# A minibinder against caffeine-induced death protein 2

We start with a 76-residue minibinder that lays its first helix, two strands and a loop against a largely helical surface of caffeine-induced death protein 2 from Mucorales. Every structure and binding effect we discuss is a prediction, and nothing has been measured.

The target, possibly one domain of the protein: MTDTPLNASTCYNLSFFKEMMKELRRVDDNIILRLNGTDTHSENACGDFFSQLSAAYKKRDDAIDYCLKVMDDELDRKNKLLQEDPDDYDTQSSIFSDETKRRMINNERMVEEAVRERTFQVFKNKCRVFDVSSLQAKK

The starting binder: MRVRFENNEEAEAFKRRFLREARKKLGKGRVIPYAYQDEDGDEVLVFFYVSKDGEVVVLAWNLFKNDIEVYGLDLE

The predicted pose of the binder on its target:
Amino acid sequence: MTDTPLNASTCYNLSFFKEMMKELRRVDDNIILRLNGTDTHSENACGDFFSQLSAAYKKRDDAIDYCLKVMDDELDRKNKLLQEDPDDYDTQSSIFSDETKRRMINNERMVEEAVRERTFQVFKNKCRVFDVSSLQAKK
Amino acid sequence: MRVRFENNEEAEAFKRRFLREARKKLGKGRVIPYAYQDEDGDEVLVFFYVSKDGEVVVLAWNLFKNDIEVYGLDLE
Repeated sequence: MTDTPLNASTCYNLSFFKEMMKELRRVDDNIILRLNGTDTHSENACGDFFSQLSAAYKKRDDAIDYCLKVMDDELDRKNKLLQEDPDDYDTQSSIFSDETKRRMINNERMVEEAVRERTFQVFKNKCRVFDVSSLQAKK
Repeated sequence: MRVRFENNEEAEAFKRRFLREARKKLGKGRVIPYAYQDEDGDEVLVFFYVSKDGEVVVLAWNLFKNDIEVYGLDLE
């Protein structure tokens, strides 16, 4: 298990960002196996599992938010450079690249929604003793 | 030509070199960027360098695989 810290380089390199998100999604990818190892007749065990899931989700949300901020700051800096030299082809093309990367990073929110919906259905079916209605934050 | 890089930062540096060499070969021009999604779902950036005489060289960059193809210019 690699513990690579999140930094700006990960945000600039879309394949690194995607691989990091894939690693952070292992709990969802393995949801059935993890729930099979949980006492799903215990409300406390289900509550503990849900807390771990929520913490994993916060970590993924924080990663996306961080990288969007990194890209927005970089785009702001480059747009100011372009104002000073509007014919700078390197800056123009770099802005296009960064805007595209930002869009791809932001699209991970859609992937998160789909992944979490699936995980939620599996969790609810296995942990029937646990009431998740008060814990859903997404509208 | 076709080349593969390990990350976006290296591919970006190669794209900057492409633009510099295109300007050297063709003279002053404009850069026209374009993006599309390929059959694998990967986002591909395409940069057309168009000289004032209408000559065109092209770089295509797969953002996820970091494969770059260049048409009309030899960068080694």

The binder's first helix supplies mostly polar contacts, to target Asn13, Asp90, Ser93 and Ser97. Its strands cover target Tyr89, Phe96 and Thr100, and its loop residues Leu63 and Phe64 rest on target Leu14. Each mutant is compared with the parent, the best design up to that point.

1. Binding after p.Tyr34Phe + p.Ala35Lys is predicted to be on par with the parent's. Binder position 34 only grazes target Phe96 with either ring. Lys35 leans on Phe96 as alanine does, and its nearness to the like charge of target Arg103 brings no evident net cost. We keep the parent.

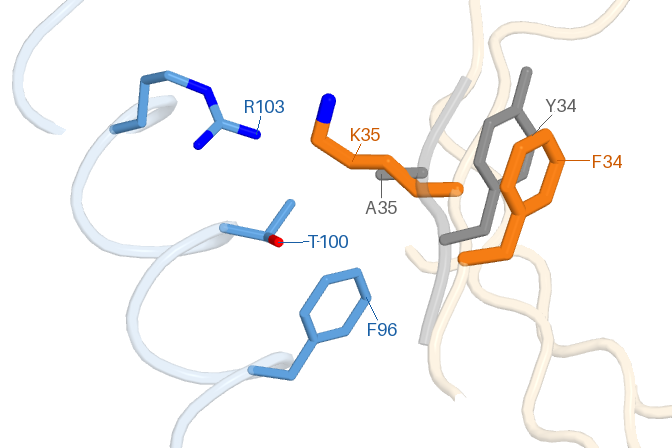
Replacements p.Tyr34Phe + p.Ala35Lys beside target Phe96, Thr100 and Arg103, with old side chains gray, new ones orange and target residues blue. Dashes in these pictures mark polar contacts in a single prediction; the description keeps to bonds found in a majority of the models.

2. Against the target, p.Phe47Asp + p.Tyr49Phe makes for a far worse predicted binder, with no reliable pose. In the parent's third strand, Phe47 covers target Ser93 and Phe96, while Tyr49 meets target Tyr89. Putting a carboxylate against Phe96 is the likelier culprit, though we cannot separate the replacements.

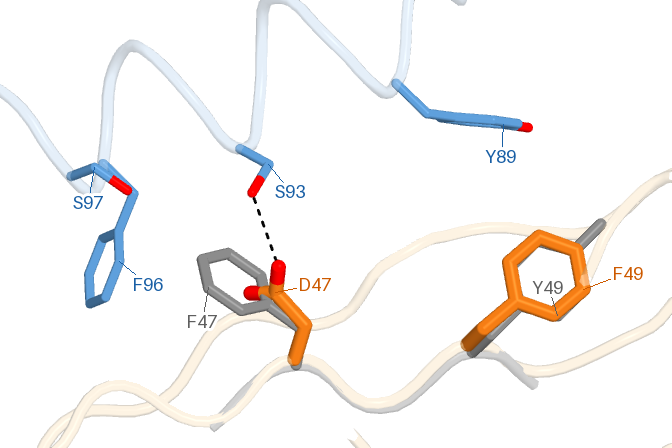
Replacements p.Phe47Asp + p.Tyr49Phe with target Tyr89, Ser93, Phe96 and Ser97.

3. The computed effect of p.Asn8Asp + p.Ala35Arg on binding is detrimental. Asp8 trades asparagine's hydrogen bond to the target Leu14 backbone for a salt bridge with target Lys101. Arg35 bonds to target Thr100 but sits near Arg103. Binder Glu9 also loses its backbone bond to target Asn13, and binder Glu12 nears target Asp98, so losses and repulsion may outweigh the gains.

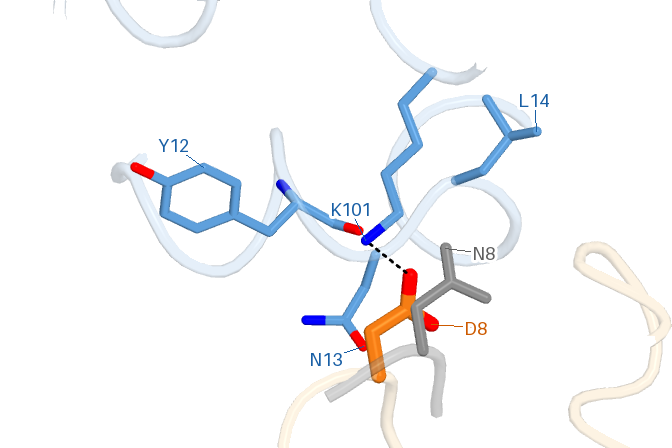
Replacement p.Asn8Asp with target Tyr12, Asn13, Leu14 and Lys101.

4. Here we model p.Arg16Tyr + p.Gly29Ile, and it appears to impair binding severely, leaving no trustworthy pose. The parent's Arg16 lies against target Asp90, and its Gly29 backbone bonds to target Tyr89. A branched side chain may not fit where glycine approaches so closely.

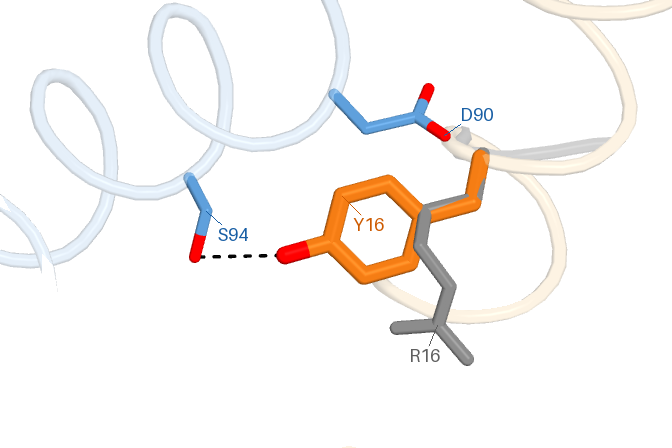
Replacement p.Arg16Tyr with target Asp90 and Ser94.

5. For the p.Leu19Asn + p.Arg30Lys mutant, predicted binding strength shrinks. Asn19 bonds to target Asp90, which leucine only brushes, and binder position 30 stays marginal. Farther along the helix, binder Asn8 rearranges and loses its bond to target Leu14, while Glu12 again nears target Asp98. The new bond apparently does not compensate.

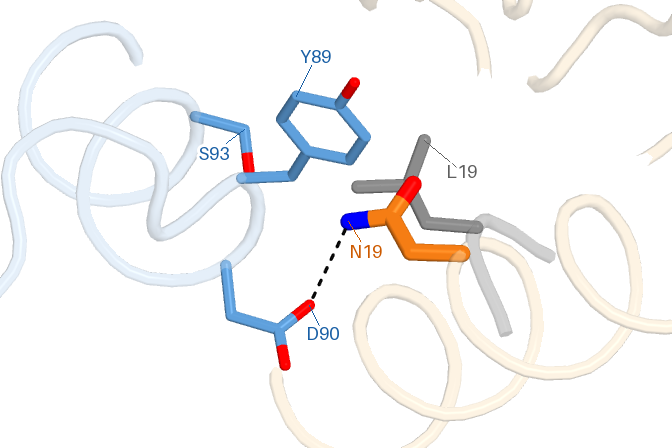
Replacement p.Leu19Asn with target Tyr89, Asp90 and Ser93.

6. The modelled grip of p.Lys15Arg + p.Leu19Pro loosens sharply, and no dependable pose emerges. The parent's Lys15 bonds to target Ser93, whereas Leu19 contributes little directly. Proline lacks the amide hydrogen a helix needs, so it may disrupt the binder's first helix.

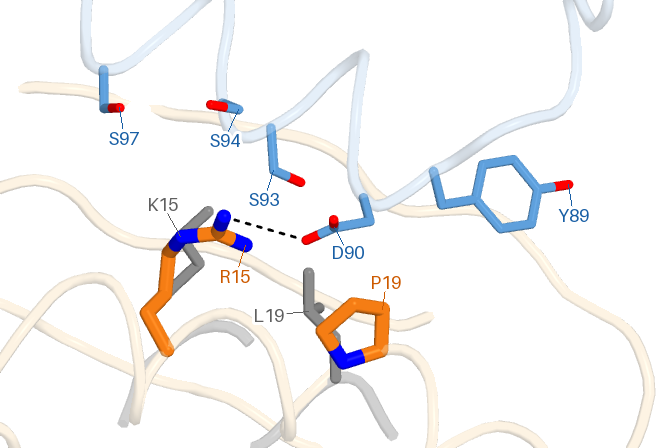
Replacements p.Lys15Arg + p.Leu19Pro with target Tyr89, Asp90, Ser93, Ser94 and Ser97.

7. Binding after p.Pro33Tyr + p.Leu45His is predicted to be far worse than the parent's. Both original strand residues press on target Phe96, and Leu45 also reaches target Ser97 and Thr100. The mutant sits differently, with neither new ring in steady contact. This patch probably prefers compact, nonpolar partners.

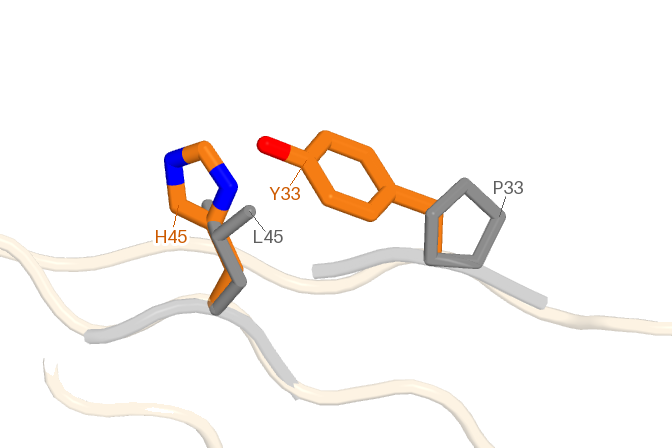
Replacements p.Pro33Tyr + p.Leu45His, with the old binder laid onto the new pose and no target residue near enough to draw.

8. Against the target, p.Arg16His + p.Lys52Glu makes for a better predicted binder. Where arginine simply rests on target Asp90, His16 adds hydrogen bonds to Asp90 and Ser94, plausibly because its ring can both donate and accept. Binder Glu12 also gains Ser94, and Leu19 settles on target Tyr89. Loop position 52 has no steady contact either way, though its charge could matter. This becomes the parent.

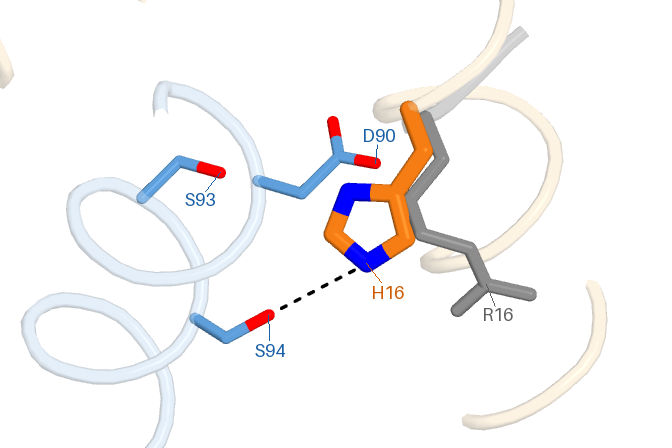
Replacement p.Arg16His with target Asp90, Ser93 and Ser94.

9. The computed effect of p.Asn8Val + p.Lys15His is strongly detrimental, with no credible pose. The parent's Asn8 engages target Asn13, Leu14 and Lys101, and its Lys15 bonds to target Ser93. Valine offers no side-chain hydrogen bond and suits helices poorly, which may explain part of the loss.

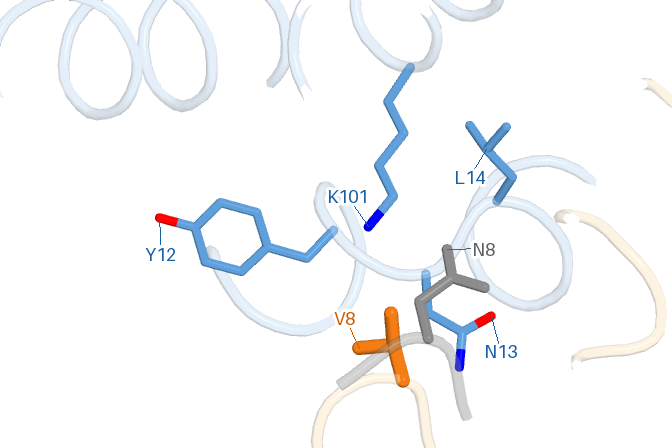
Replacement p.Asn8Val with target Tyr12, Asn13, Leu14 and Lys101.

10. We next model p.His16Arg + p.Val31Leu, and it appears to leave binding about the same. Restoring arginine removes the bonds from binder positions 12 and 16 to target Ser94, and the bond to Asp90. Meanwhile Leu31 extends valine's contact with target Tyr89 to Ser93. A gain may offset a loss, and the parent stays.

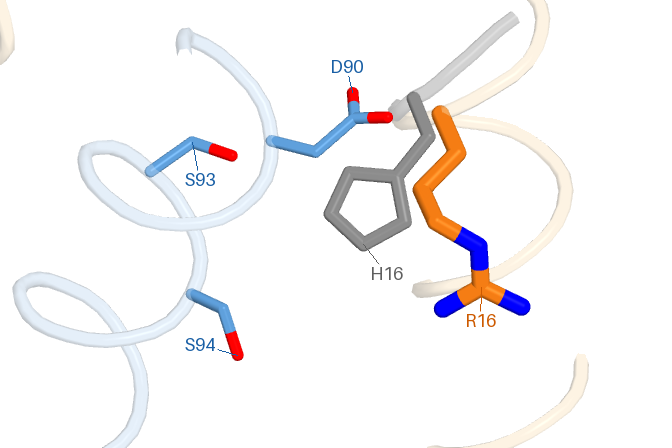
Replacement p.His16Arg with target Asp90, Ser93 and Ser94.

11. For p.Lys15Asn + p.Phe64Val, predicted binding strength persists. Asn15 gives up lysine's bond to target Ser93. Val64 keeps target Lys18, but both it and binder Leu63 lose target Leu14. Neither the lysine nor the aromatic ring seems essential, though we retain the parent.

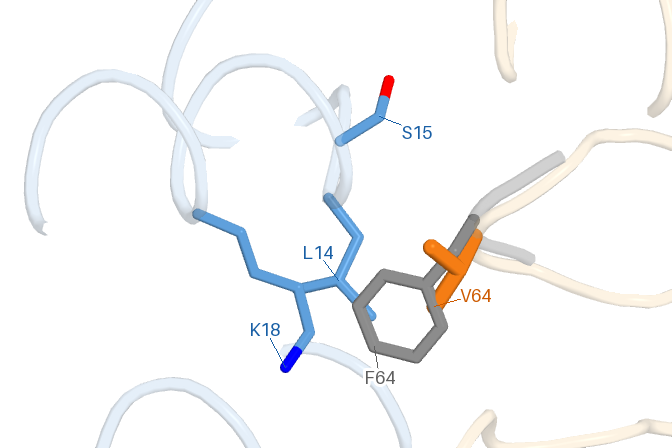
Replacement p.Phe64Val with target Leu14, Ser15 and Lys18.

12. The modelled grip of p.Glu9Asp + p.Glu12Arg loosens drastically, and the pose becomes uncertain. The parent's Glu9 bonds to target Asn13, while its Glu12 bonds to target Ser94 and Ser97 and pairs with Lys101. Shortening one acid and reversing the other's charge probably dismantles this network.

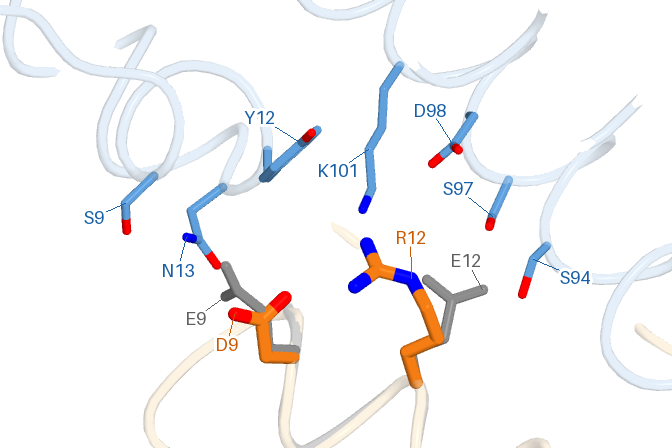
Replacements p.Glu9Asp + p.Glu12Arg, laid onto the earlier design's pose, with target Ser9, Tyr12, Asn13, Ser94, Ser97, Asp98 and Lys101.

13. Binding after p.Asn8Ser + p.Val31Leu is predicted to be better than the parent's. Ser8 keeps the backbone bond to target Asn13 and exchanges the Leu14 bond for bonds to target Lys101 and the Tyr12 backbone. Leu31 touches target Ser93 in place of valine's Tyr89. A small hydroxyl seems to suit this polar site, but either replacement may contribute. We carry both forward.

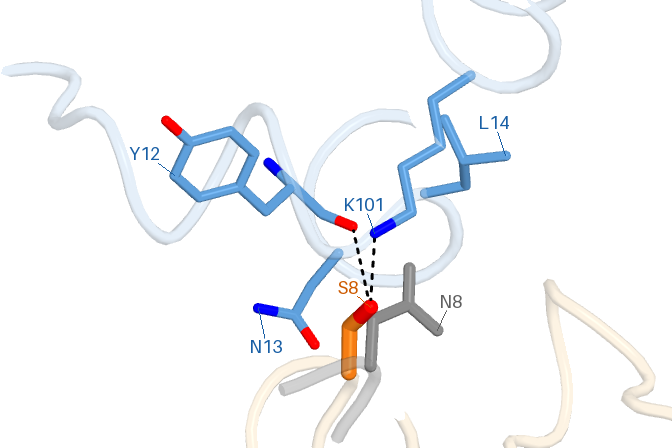
Replacement p.Asn8Ser with target Tyr12, Asn13, Leu14 and Lys101.

14. Against the target, p.Glu9Lys + p.Leu45Pro makes for a worse predicted binder. Lys9 loses glutamate's bonds to target Ser9 and Asn13. Pro45 retains target Phe96 but lacks leucine's reach to Ser97 and Thr100, and it may also distort the strand.

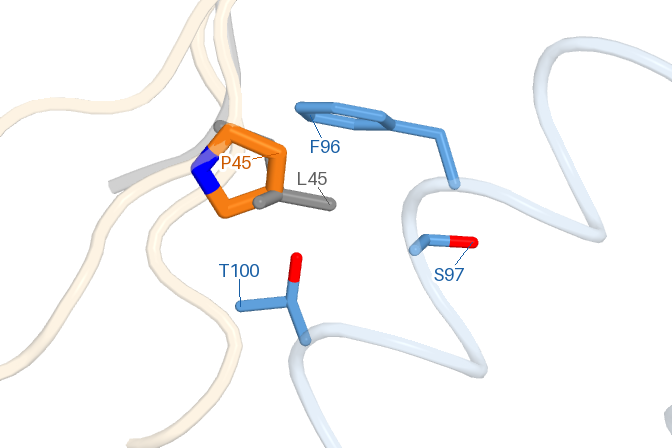
Replacement p.Leu45Pro with target Phe96, Ser97 and Thr100.

15. The computed effect of p.Glu9Ser + p.Phe64Lys is heavily detrimental. The binder's new serine makes no steady contact where glutamate bonds. Lys64 abandons target Leu14, Lys18 and Met104 and just skims Ser15. Since valine is tolerated here, the trouble may be a positive charge near target Lys18, together with losing Glu9.

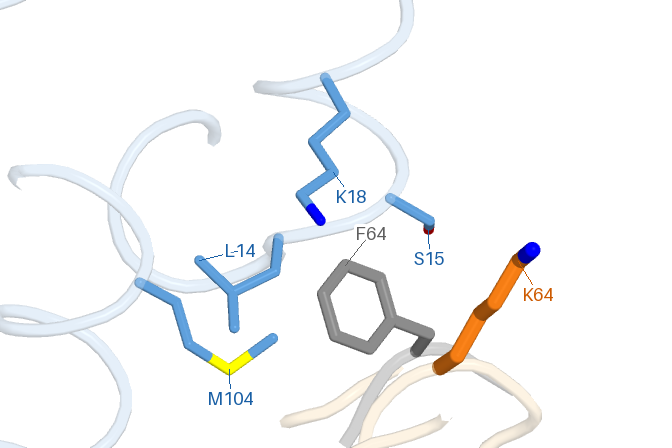
Replacement p.Phe64Lys with target Leu14, Ser15, Lys18 and Met104.

16. Now we model p.Lys15Leu + p.Phe47Tyr, and it appears to enhance binding. Leu15 lies against target Ser93 without lysine's hydrogen bond. Tyr47 preserves the ring's contacts with Ser93 and Phe96 and adds a bond to the Ser93 backbone, while binder Arg23 gains target Tyr89. Keeping the packing while adding a hydroxyl plausibly helps, though the credit belongs to the pair. This becomes the parent.

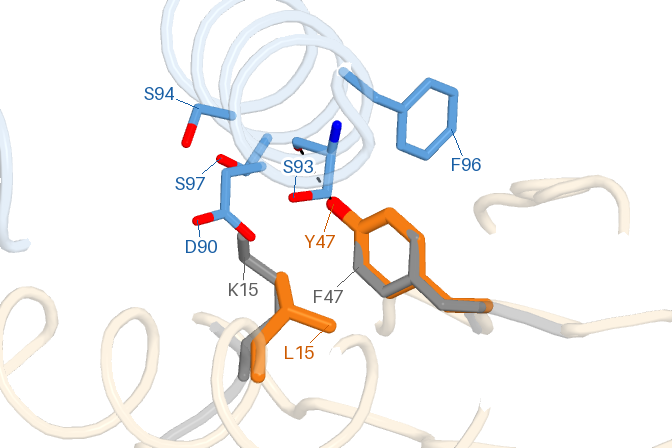
Replacements p.Lys15Leu + p.Phe47Tyr with target Asp90, Ser93, Ser94, Phe96 and Ser97.

17. For p.Leu31Phe + p.Tyr49Arg, predicted binding strength shrinks greatly. Phe31 loses leucine's contact with target Ser93, and Arg49 loses tyrosine's packing and bond with target Tyr89. Binder Leu15, His16 and Leu19 shed contacts too, despite a new bond from Arg30 to target Gln92. Added bulk and a lost ring may unseat this end of the interface.

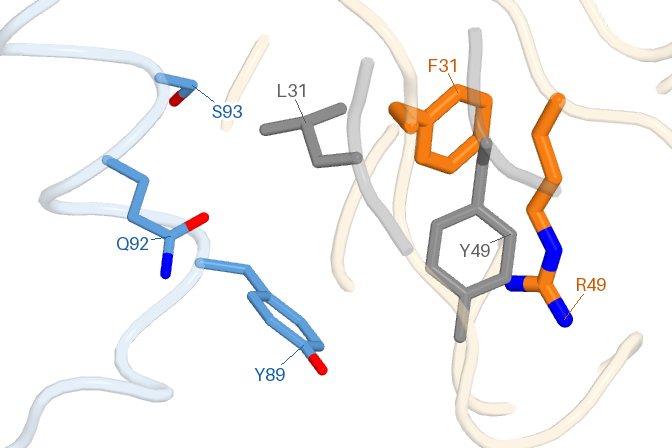
Replacements p.Leu31Phe + p.Tyr49Arg with target Tyr89, Gln92 and Ser93.

Our best design is therefore mutant 16, carrying p.Asn8Ser + p.Lys15Leu + p.Arg16His + p.Val31Leu + p.Phe47Tyr + p.Lys52Glu. It is predicted to bind far better than the start, with a confidently modelled interface.

Its sequence: MRVRFENSEEAEAFLHRFLREARKKLGKGRLIPYAYQDEDGDEVLVYFYVSEDGEVVVLAWNLFKNDIEVYGLDLE

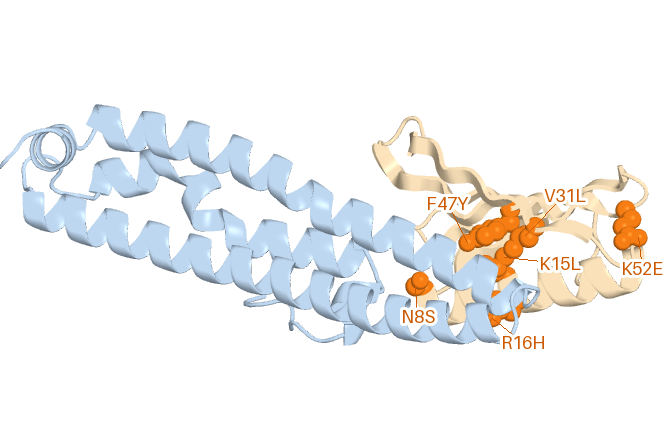
The final complex, with the target pale blue, the binder pale orange and side chains that differ from the start as orange spheres.

So what does this target want? Bearing in mind that replacements always come in pairs, the predictions favor a nonpolar cover for target Phe96, supplied by binder Pro33, Leu45 and an aromatic ring at 47, preferably tyrosine to reach the Ser93 backbone. Around target Tyr89 and Ser93, they favor binder Gly29, Tyr49 and leucines at 15, 19 and 31.

Along the binder's helix, they favor polar side chains: Ser8 and Glu9 toward target Asn13 and Lys101, Glu12 toward Ser94 and Ser97, and His16 toward Asp90 and Ser94. Binder position 64 seems best kept hydrophobic. The predictions disfavor charge at 47 or 64, reversing the helix's acids, proline at 19 or 45, and added bulk at 29 or 33.